# Side-chain changes in a minibinder against elongation factor Tu

How can a helix grip a surface where aromatic rings, small polar groups and charges of both signs lie close together? It has to cover the nonpolar parts while giving a partner to each polar group it takes out of water. That is the problem at this site on elongation factor Tu from Pseudomonadota, of which the sequence below may be a single domain. All structures and binding effects described here come from computation, and none has been measured.

Target: MENIIATVEISIDVPDPKVSGVRTGYSPHHKFARIDWLASGKHVYDDTDVHYPGETLKAKIKFASWEHMRDSVGVGDHFEILENDRLIGHGVVDAIL

Starting minibinder, 94 residues: DFDFDLNLDFDVDVDDIDEDFKNLSPEEILKILIDLTESGKVSKKKLKQGFQELFILVKEKYKKAKKKQRAKYKQIGFDTIFYLEEIQEELENQ

This is the structural model for those sequences.
Amino acid sequence: MENIIATVEISIDVPDPKVSGVRTGYSPHHKFARIDWLASGKHVYDDTDVHYPGETLKAKIKFASWEHMRDSVGVGDHFEILENDRLIGHGVVDAIL
Amino acid sequence: DFDFDLNLDFDVDVDDIDEDFKNLSPEEILKILIDLTESGKVSKKKLKQGFQELFILVKEKYKKAKKKQRAKYKQIGFDTIFYLEEIQEELENQ
């Protein structure tokens, strides 16, 4: 069961854009300001298509560490999306499920 | 105060951990396991055992670590839990 609904942007204006795109199952790290680790989470989008830099998507996200995060994540919180130290994009929490 | 309360069923005993894993840092082991996962050359059951062994080692190092190093082991632990949950789901769907 997913933990949040978020609006995510796969960014163009980053040093190394993810030009191969993303699809449901994409599992990057997420950096939240009040959490001192990078949280792995699995994205579920509304379709099965590949999405590319420049797109803004509605995603449901399930975090492996949710039990340790839930008190520190709220609606309106921003986060960065990373693959290790590679910035991929960012997002905002729309809802806690 | 940090608890890796993992609901996955572990088949690996602490005494059965690969001796090579005991000589590598948790960071090195995680990289190896991720590379093996991405290669597709290793069975999901063997990958599960490897991540389970890493989790046990990370948990032990976390208990003994000073505050600064605990953050590093916490990160590796959560990454390991993610892979274990993904592998477990795949095995249960087979």
């Amino acid at each position: 069961m997913e933990n949040i609904i978020a609006t995510v942007e796969i960014s163009i204006d980053v040093p190394d854009p993810k030009v191969s795109g993303v699809r449901t199952g994409y599992s990057p790290h997420h950096k939240f300001a009040r959490i001192d680790w990078l949280a792995s989470g699995k994205h579920v989008y509304d379709d099965t298509d590949v999405h590319y830099p420049g797109e803004t998507l509605k995603a449901k996200i399930k975090f492996a560490s949710w039990e340790h995060m839930r008190d520190s994540v709220g609606v309106g919180d921003h986060f960065e999306i990373l693959e290790n130290d590679r910035l991929i994009g960012h997002g905002v929490v729309d809802a806690i499920l | 105060d940090f608890d890796f309360d993992l609901n996955l069923d572990f088949d690996v005993d602490v005494d059965d951990i690969d001796e090579d894993f005991k000589n590598l840092s948790p960071e090195e082991i995680l990289k190896i396991l991720i590379d093996l996962t991405e290669s597709g050359k290793v069975s999901k059951k063997k990958l599960k055992q490897g991540f389970q062994e890493l989790f046990i080692l990370v948990k032990e190092k976390y208990k003994k670590a000073k505050k600064k190093q605990r953050a590093k082991y916490k990160q590796i632990g959560f990454d390991t839990i993610f892979y274990l949950e993904e592998i477990q789901e795949e095995l249960e769907n087979q």

The target site comprises His29, Ser40 and Lys42 on strands, Glu67 and His68 in helical structure, and Ser27, Pro28, Asp36, Trp37, Leu38, Ala64 and Ser65 in loops. The binder meets it mainly with helix 4, through Lys74, Gln75, Phe78, Asp79, Phe82 and Glu86. Binder Asp3, in a loop, adds a backbone hydrogen bond with target His68.

Every change is made in the binder. Each mutant is compared with the parent, meaning the best design so far, and its changes are carried forward only if it becomes the new parent.

## Tyr83→Lys

Problem: What happens when Tyr83 in helix 4 becomes lysine?

Solution: Predicted affinity decreases, and the parent stays. Tyr83 has no lasting contact with the target, yet the mutant cannot be placed with confidence. The contacts do not explain this result.

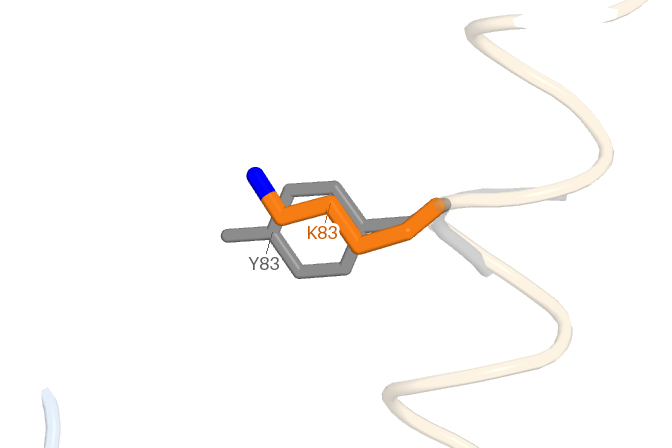
Tyr83→Lys, with no target residue near enough to draw; close-ups show the old side chain in gray, the new one in orange and target residues in blue. Each close-up shows one of several predicted models, with close polar atoms joined by dashes; only those that persist from model to model count as bonds in the text.

## Glu86→Asp

Problem: How does shortening Glu86 in helix 4 to aspartate affect the design?

Solution: The change is expected to reduce affinity and is dropped. Glu86 forms a salt bridge with target Lys42, whereas the mutant has no reliable binding geometry. Aspartate keeps the charge but is one methylene shorter, so reach may matter here.

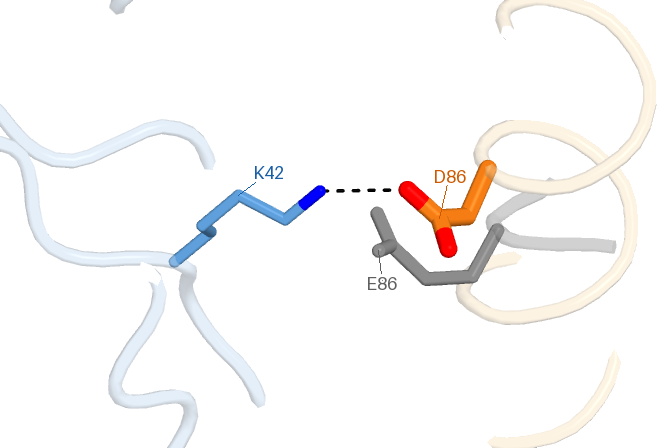
Glu86→Asp beside target Lys42.

## Gln75→Tyr

Problem: What follows from putting tyrosine in place of Gln75 in helix 4?

Solution: Predicted affinity decreases sharply, so glutamine stays. Gln75 rests against target Leu38 and hydrogen-bonds to its backbone. With tyrosine, no dependable arrangement of the complex emerges. A large, rigid ring probably fits poorly so near the target's main chain.

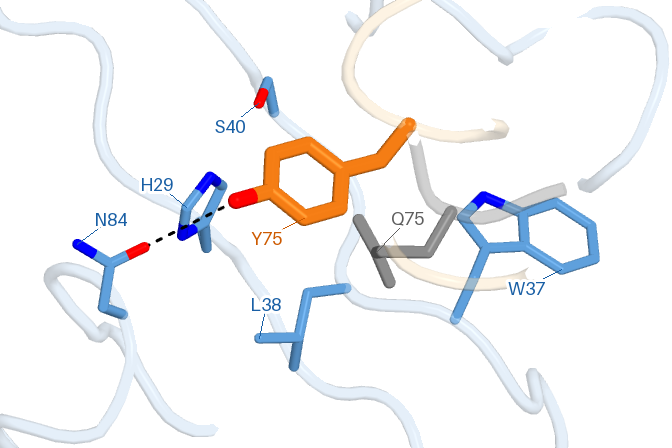
Gln75→Tyr with target His29, Trp37, Leu38, Ser40 and Asn84.

## Lys74→Arg + Glu86→Ala

Problem: How does a mutant with arginine at 74 and alanine at 86, both in helix 4, compare with the parent?

Solution: The pair is expected to reduce affinity, and neither change is kept. Lys74 lies against target Trp37 and forms a salt bridge with Asp36. Arg74 still touches Trp37 but loses the bridge, despite its positive charge. Ala86 cannot pair with target Lys42 and makes no persistent contact. The lost charge pairs are a plausible cause, though their shares cannot be separated.

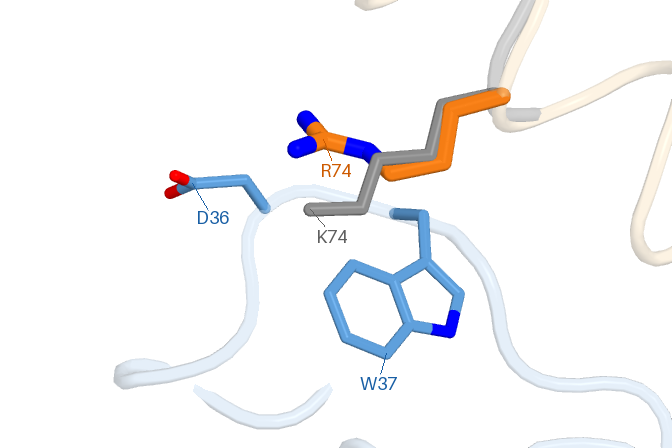
Lys74→Arg with target Asp36 and Trp37.

## Phe82→Val

Problem: What is the effect of valine in place of Phe82 in helix 4?

Solution: A large decrease in affinity is predicted, and the parent is retained. Phe82 covers target Ser27, Ser40 and Ala64, while the mutant's placement is uncertain. These small residues probably need a binder side chain long enough to reach them. Valine is short, and its branching next to the backbone also suits helices poorly.

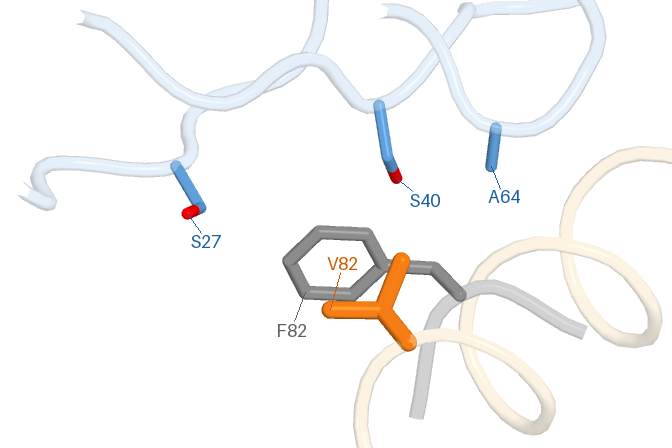
Phe82→Val with target Ser27, Ser40 and Ala64.

## Gln75→Tyr + Phe82→Met

Problem: What results when tyrosine at 75 is combined with methionine at 82?

Solution: Together they are expected to reduce affinity greatly, and the mutant is set aside. The parent's contacts from Gln75 to target Leu38, and from Phe82 to Ser27, Ser40 and Ala64, give way to an unresolved interface. Tyr75 alone already brings a large predicted loss, so this mutant says little about methionine.

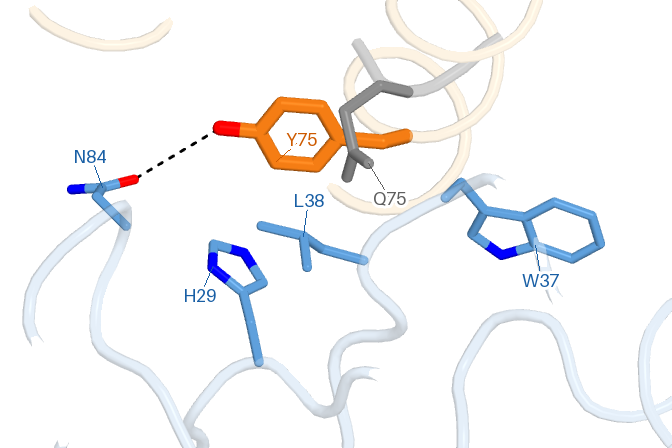
Gln75→Tyr in the double mutant, with target His29, Trp37, Leu38 and Asn84.

## Phe82→Leu + Glu86→Lys

Problem: How does the design fare with leucine at 82 and lysine at 86?

Solution: Predicted affinity decreases, leaving the parent in place. The mutant has no trustworthy pose in which to trace contacts. Lysine puts a positive charge where Glu86 pairs with target Lys42, which could cause repulsion, and leucine offers less reach than Phe82. Either change could be responsible.

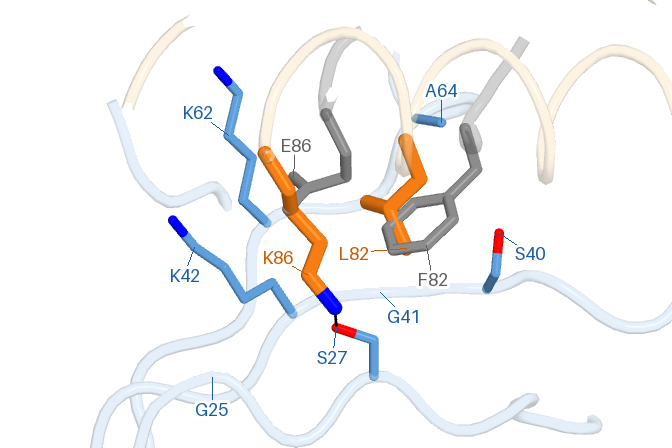
Phe82→Leu + Glu86→Lys with nearby target residues, including Ser27, Ser40, Lys42 and Ala64.

## Phe82→Met

Problem: What does methionine at 82 do on its own?

Solution: It is expected to enhance affinity, and this mutant becomes the parent. Met82 keeps the packing against target Ser27 and Ser40, while binder Phe78 takes over contact with Ala64. Binder Gln75 gives up its hydrogen bond to the Leu38 backbone but now lies against target His29 and bonds to Asn84.

Methionine is long like phenylalanine but flexible, so it may cover this patch while letting the helix settle differently. The result also points to Tyr75 as the liability in Gln75→Tyr + Phe82→Met.

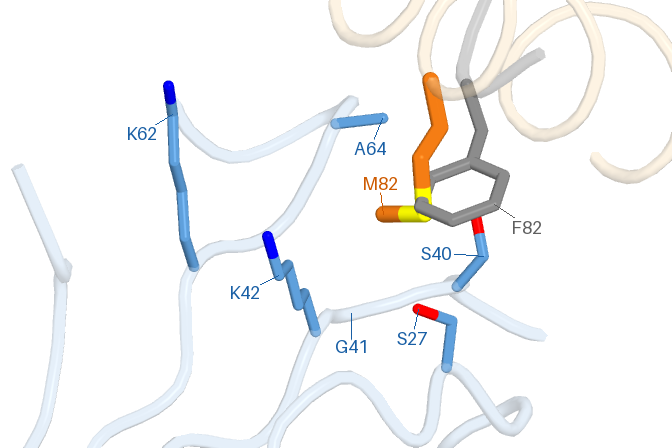
Phe82→Met with nearby target residues, including Ser27, Ser40, Lys42 and Ala64.

## Ala71→Ser + Asp79→Val

Problem: What happens with serine at 71 and valine at 79, both in helix 4?

Solution: Predicted affinity decreases steeply, and both changes are discarded. In the parent, Ala71 only grazes target Asp36 and Trp37, whereas Asp79 hydrogen-bonds to His29 and Ser40 and sits against His29. The mutant cannot be positioned reliably. Valine's side chain cannot form hydrogen bonds, making it the likelier cause, but neither change is tested alone.

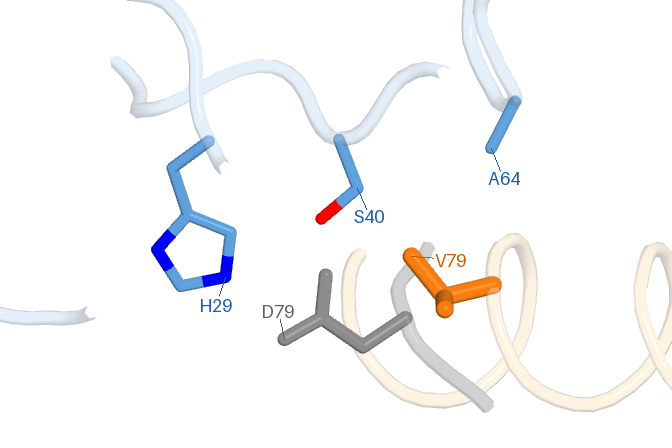
Asp79→Val with target His29, Ser40 and Ala64.

## Gln75→His + Met82→Leu

Problem: How do histidine at 75 and leucine at 82 affect the design?

Solution: They are expected to reduce affinity substantially, so the parent stands. Its Gln75 hydrogen-bonds to target His29 and Asn84 and touches His29 and Leu38, while Met82 covers Ser27 and Ser40. The mutant yields no convincing complex. Histidine may crowd position 75, as tyrosine seems to, and branched leucine may fit less readily than methionine. The two effects cannot be disentangled.

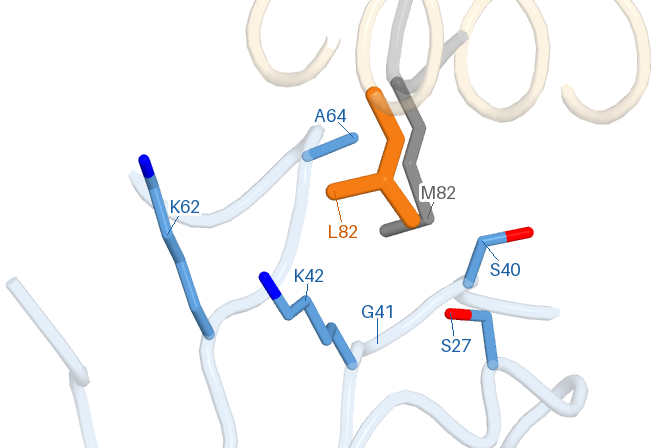
Met82→Leu with nearby target residues, including Ser27, Ser40, Lys42 and Ala64.

## Gln75→Thr

Problem: What is the effect of threonine at position 75?

Solution: Predicted affinity increases, and Thr75 joins Met82 in the new parent. Threonine keeps the packing against target His29 and Leu38. It loses glutamine's hydrogen bonds to His29 and Asn84 but restores the bond to the Leu38 backbone. Binder Ala71 also comes to rest against target Asp36.

A compact side chain with both a hydroxyl and a methyl group seems to suit this spot, offering bonding and packing without the bulk of a ring.

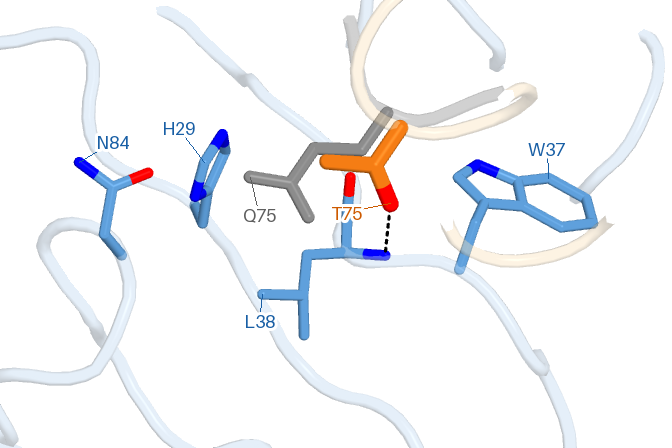
Gln75→Thr with target His29, Trp37, Leu38 and Asn84.

## Ala71→Asn

Problem: What follows when Ala71 becomes asparagine?

Solution: The change is expected to reduce affinity, so alanine remains. Asn71 keeps the contact with target Asp36 and adds a hydrogen bond to its backbone, so the contacts alone do not account for the loss. The new bond may fail to repay the cost of taking an amide out of water, and asparagine favors helices less than alanine does.

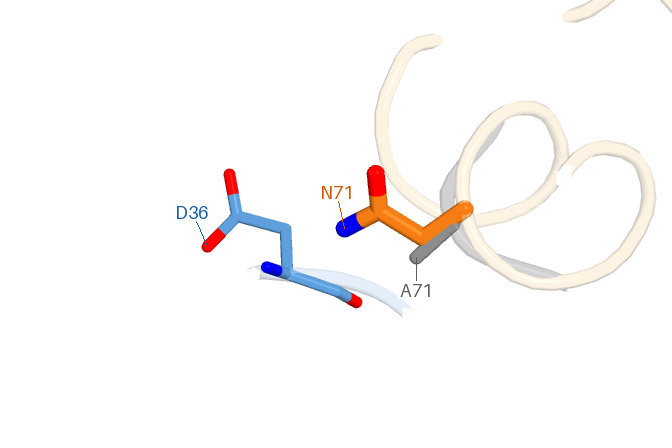
Ala71→Asn beside target Asp36.

## Phe2→His + Glu86→Gln

Problem: How does the design respond to histidine at loop position 2 and glutamine at 86?

Solution: A decrease in affinity is predicted, and the parent is unchanged. Phe2 lies against target Trp37 and His68, but the more polar His2 holds no stable contact. Neutral Gln86 loses the salt bridge to target Lys42 and only brushes Ser27. Either loss could contribute.

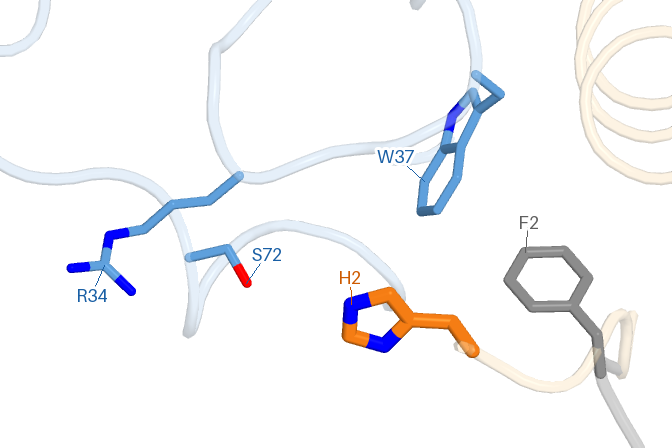
Phe2→His, with the old binder laid onto the new pose and target Arg34, Trp37 and Ser72 drawn.

## Phe78→Tyr + Glu86→Gln

Problem: What results from tyrosine at 78 in helix 4 together with glutamine at 86?

Solution: Predicted affinity decreases greatly, and neither change is adopted. Like Phe78, Tyr78 nestles against target Trp37, Ala64, Ser65 and His68, and it adds a hydrogen bond to His68. Gln86 has no lasting contact in place of the bridge to Lys42.

The loss exceeds that of the other Gln86 mutant, hinting that a hydroxyl is costly among these closely packed residues. Tyr78 is never tested alone, so this remains an inference.

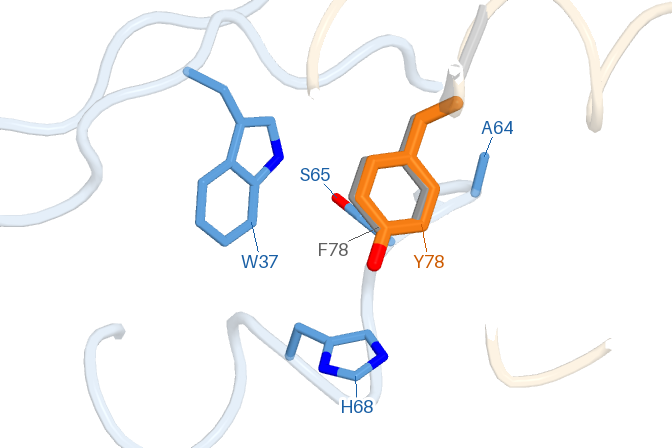
Phe78→Tyr with target Trp37, Ala64, Ser65 and His68.

## Leu24→Met + Asp79→Arg

Problem: What happens with methionine at loop position 24 and arginine at 79?

Solution: The pair is expected to enhance affinity, and both changes enter the new parent. Neither Leu24 nor Met24 has a persistent target contact. Arg79 loses aspartate's hydrogen bond to target His29 but still packs against that residue and bonds to Ser40. It also lies along Ser40 and hydrogen-bonds to the backbone of Ser27.

The charge reversal suggests that position 79 needs hydrogen bonding and reach more than a negative charge. Arginine is the more plausible contributor, although no mutant separates it from Met24.

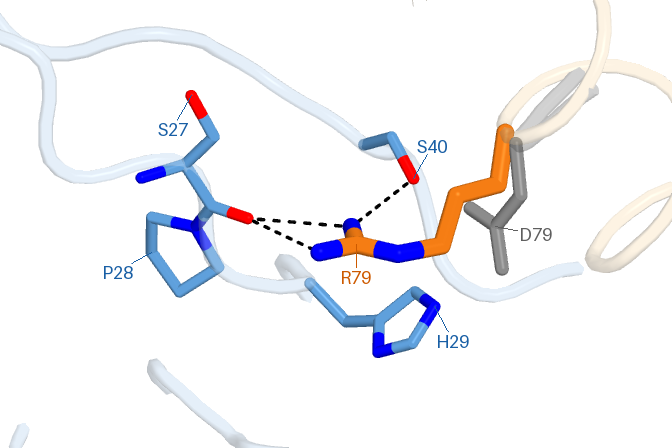
Asp79→Arg with target Ser27, Pro28, His29 and Ser40.

## Asn7→Asp

Problem: What is the effect of aspartate in place of Asn7, in a loop?

Solution: Predicted affinity is essentially unchanged, and the parent keeps Asn7. Neither side chain engages the target steadily, which is consistent with the added charge making little difference.

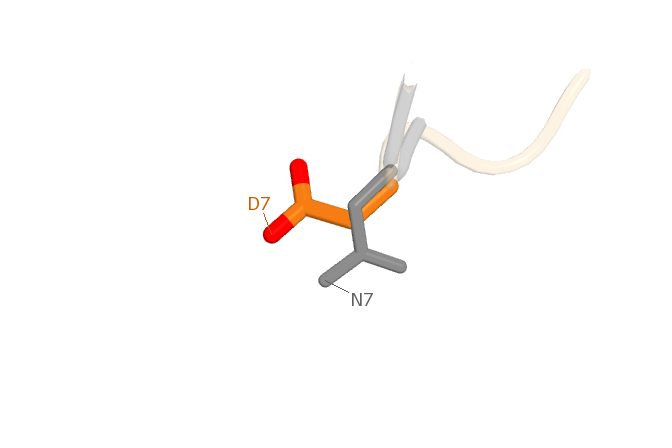
Asn7→Asp, with no target residue near enough to draw.

## The final design

The best design carries Leu24→Met + Gln75→Thr + Asp79→Arg + Phe82→Met. Its predicted affinity is far higher than that of the starting binder, and its interface is modelled with confidence.

Final sequence: DFDFDLNLDFDVDVDDIDEDFKNMSPEEILKILIDLTESGKVSKKKLKQGFQELFILVKEKYKKAKKKQRAKYKTIGFRTIMYLEEIQEELENQ

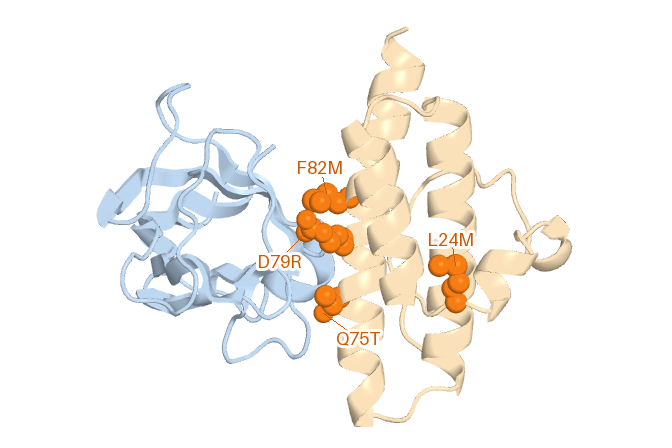
The whole final complex, with the target in pale blue, the binder in pale orange and the side chains that differ from the start as orange spheres.

## What this target wants from a binder

The predictions favor an interface carried by helix 4, with nonpolar side chains at binder positions 78 and 82. Phenylalanine at 78 spans target Trp37, Ala64, Ser65 and His68, and long, flexible methionine at 82 covers Ser27 and Ser40. Between these contacts and the target's polar groups, the favored partners are compact threonine at 75, bonding to the Leu38 backbone, and long arginine at 79, reaching Ser40 and the Ser27 backbone.

Toward the edges, the predictions favor small alanine at 71 and lysine at 74, which pairs with target Asp36 and lies against Trp37. Binder Phe2 and the Asp3 backbone engage target His68. Glutamate remains the preferred residue at 86, since every mutant replacing it fares worse, although its bridge to target Lys42 is not among the final model's contacts.

The clearest changes to avoid are tyrosine at 75 and valine at 82, followed by asparagine at 71, lysine at 83 and aspartate at 86. Histidine at 2 or 75, serine at 71, arginine at 74, tyrosine at 78, valine at 79 and leucine at 82 are suspect only from combined changes. Overall, the predictions favor side chains of fitting size and reach, and an added hydrogen bond does not by itself make a better design.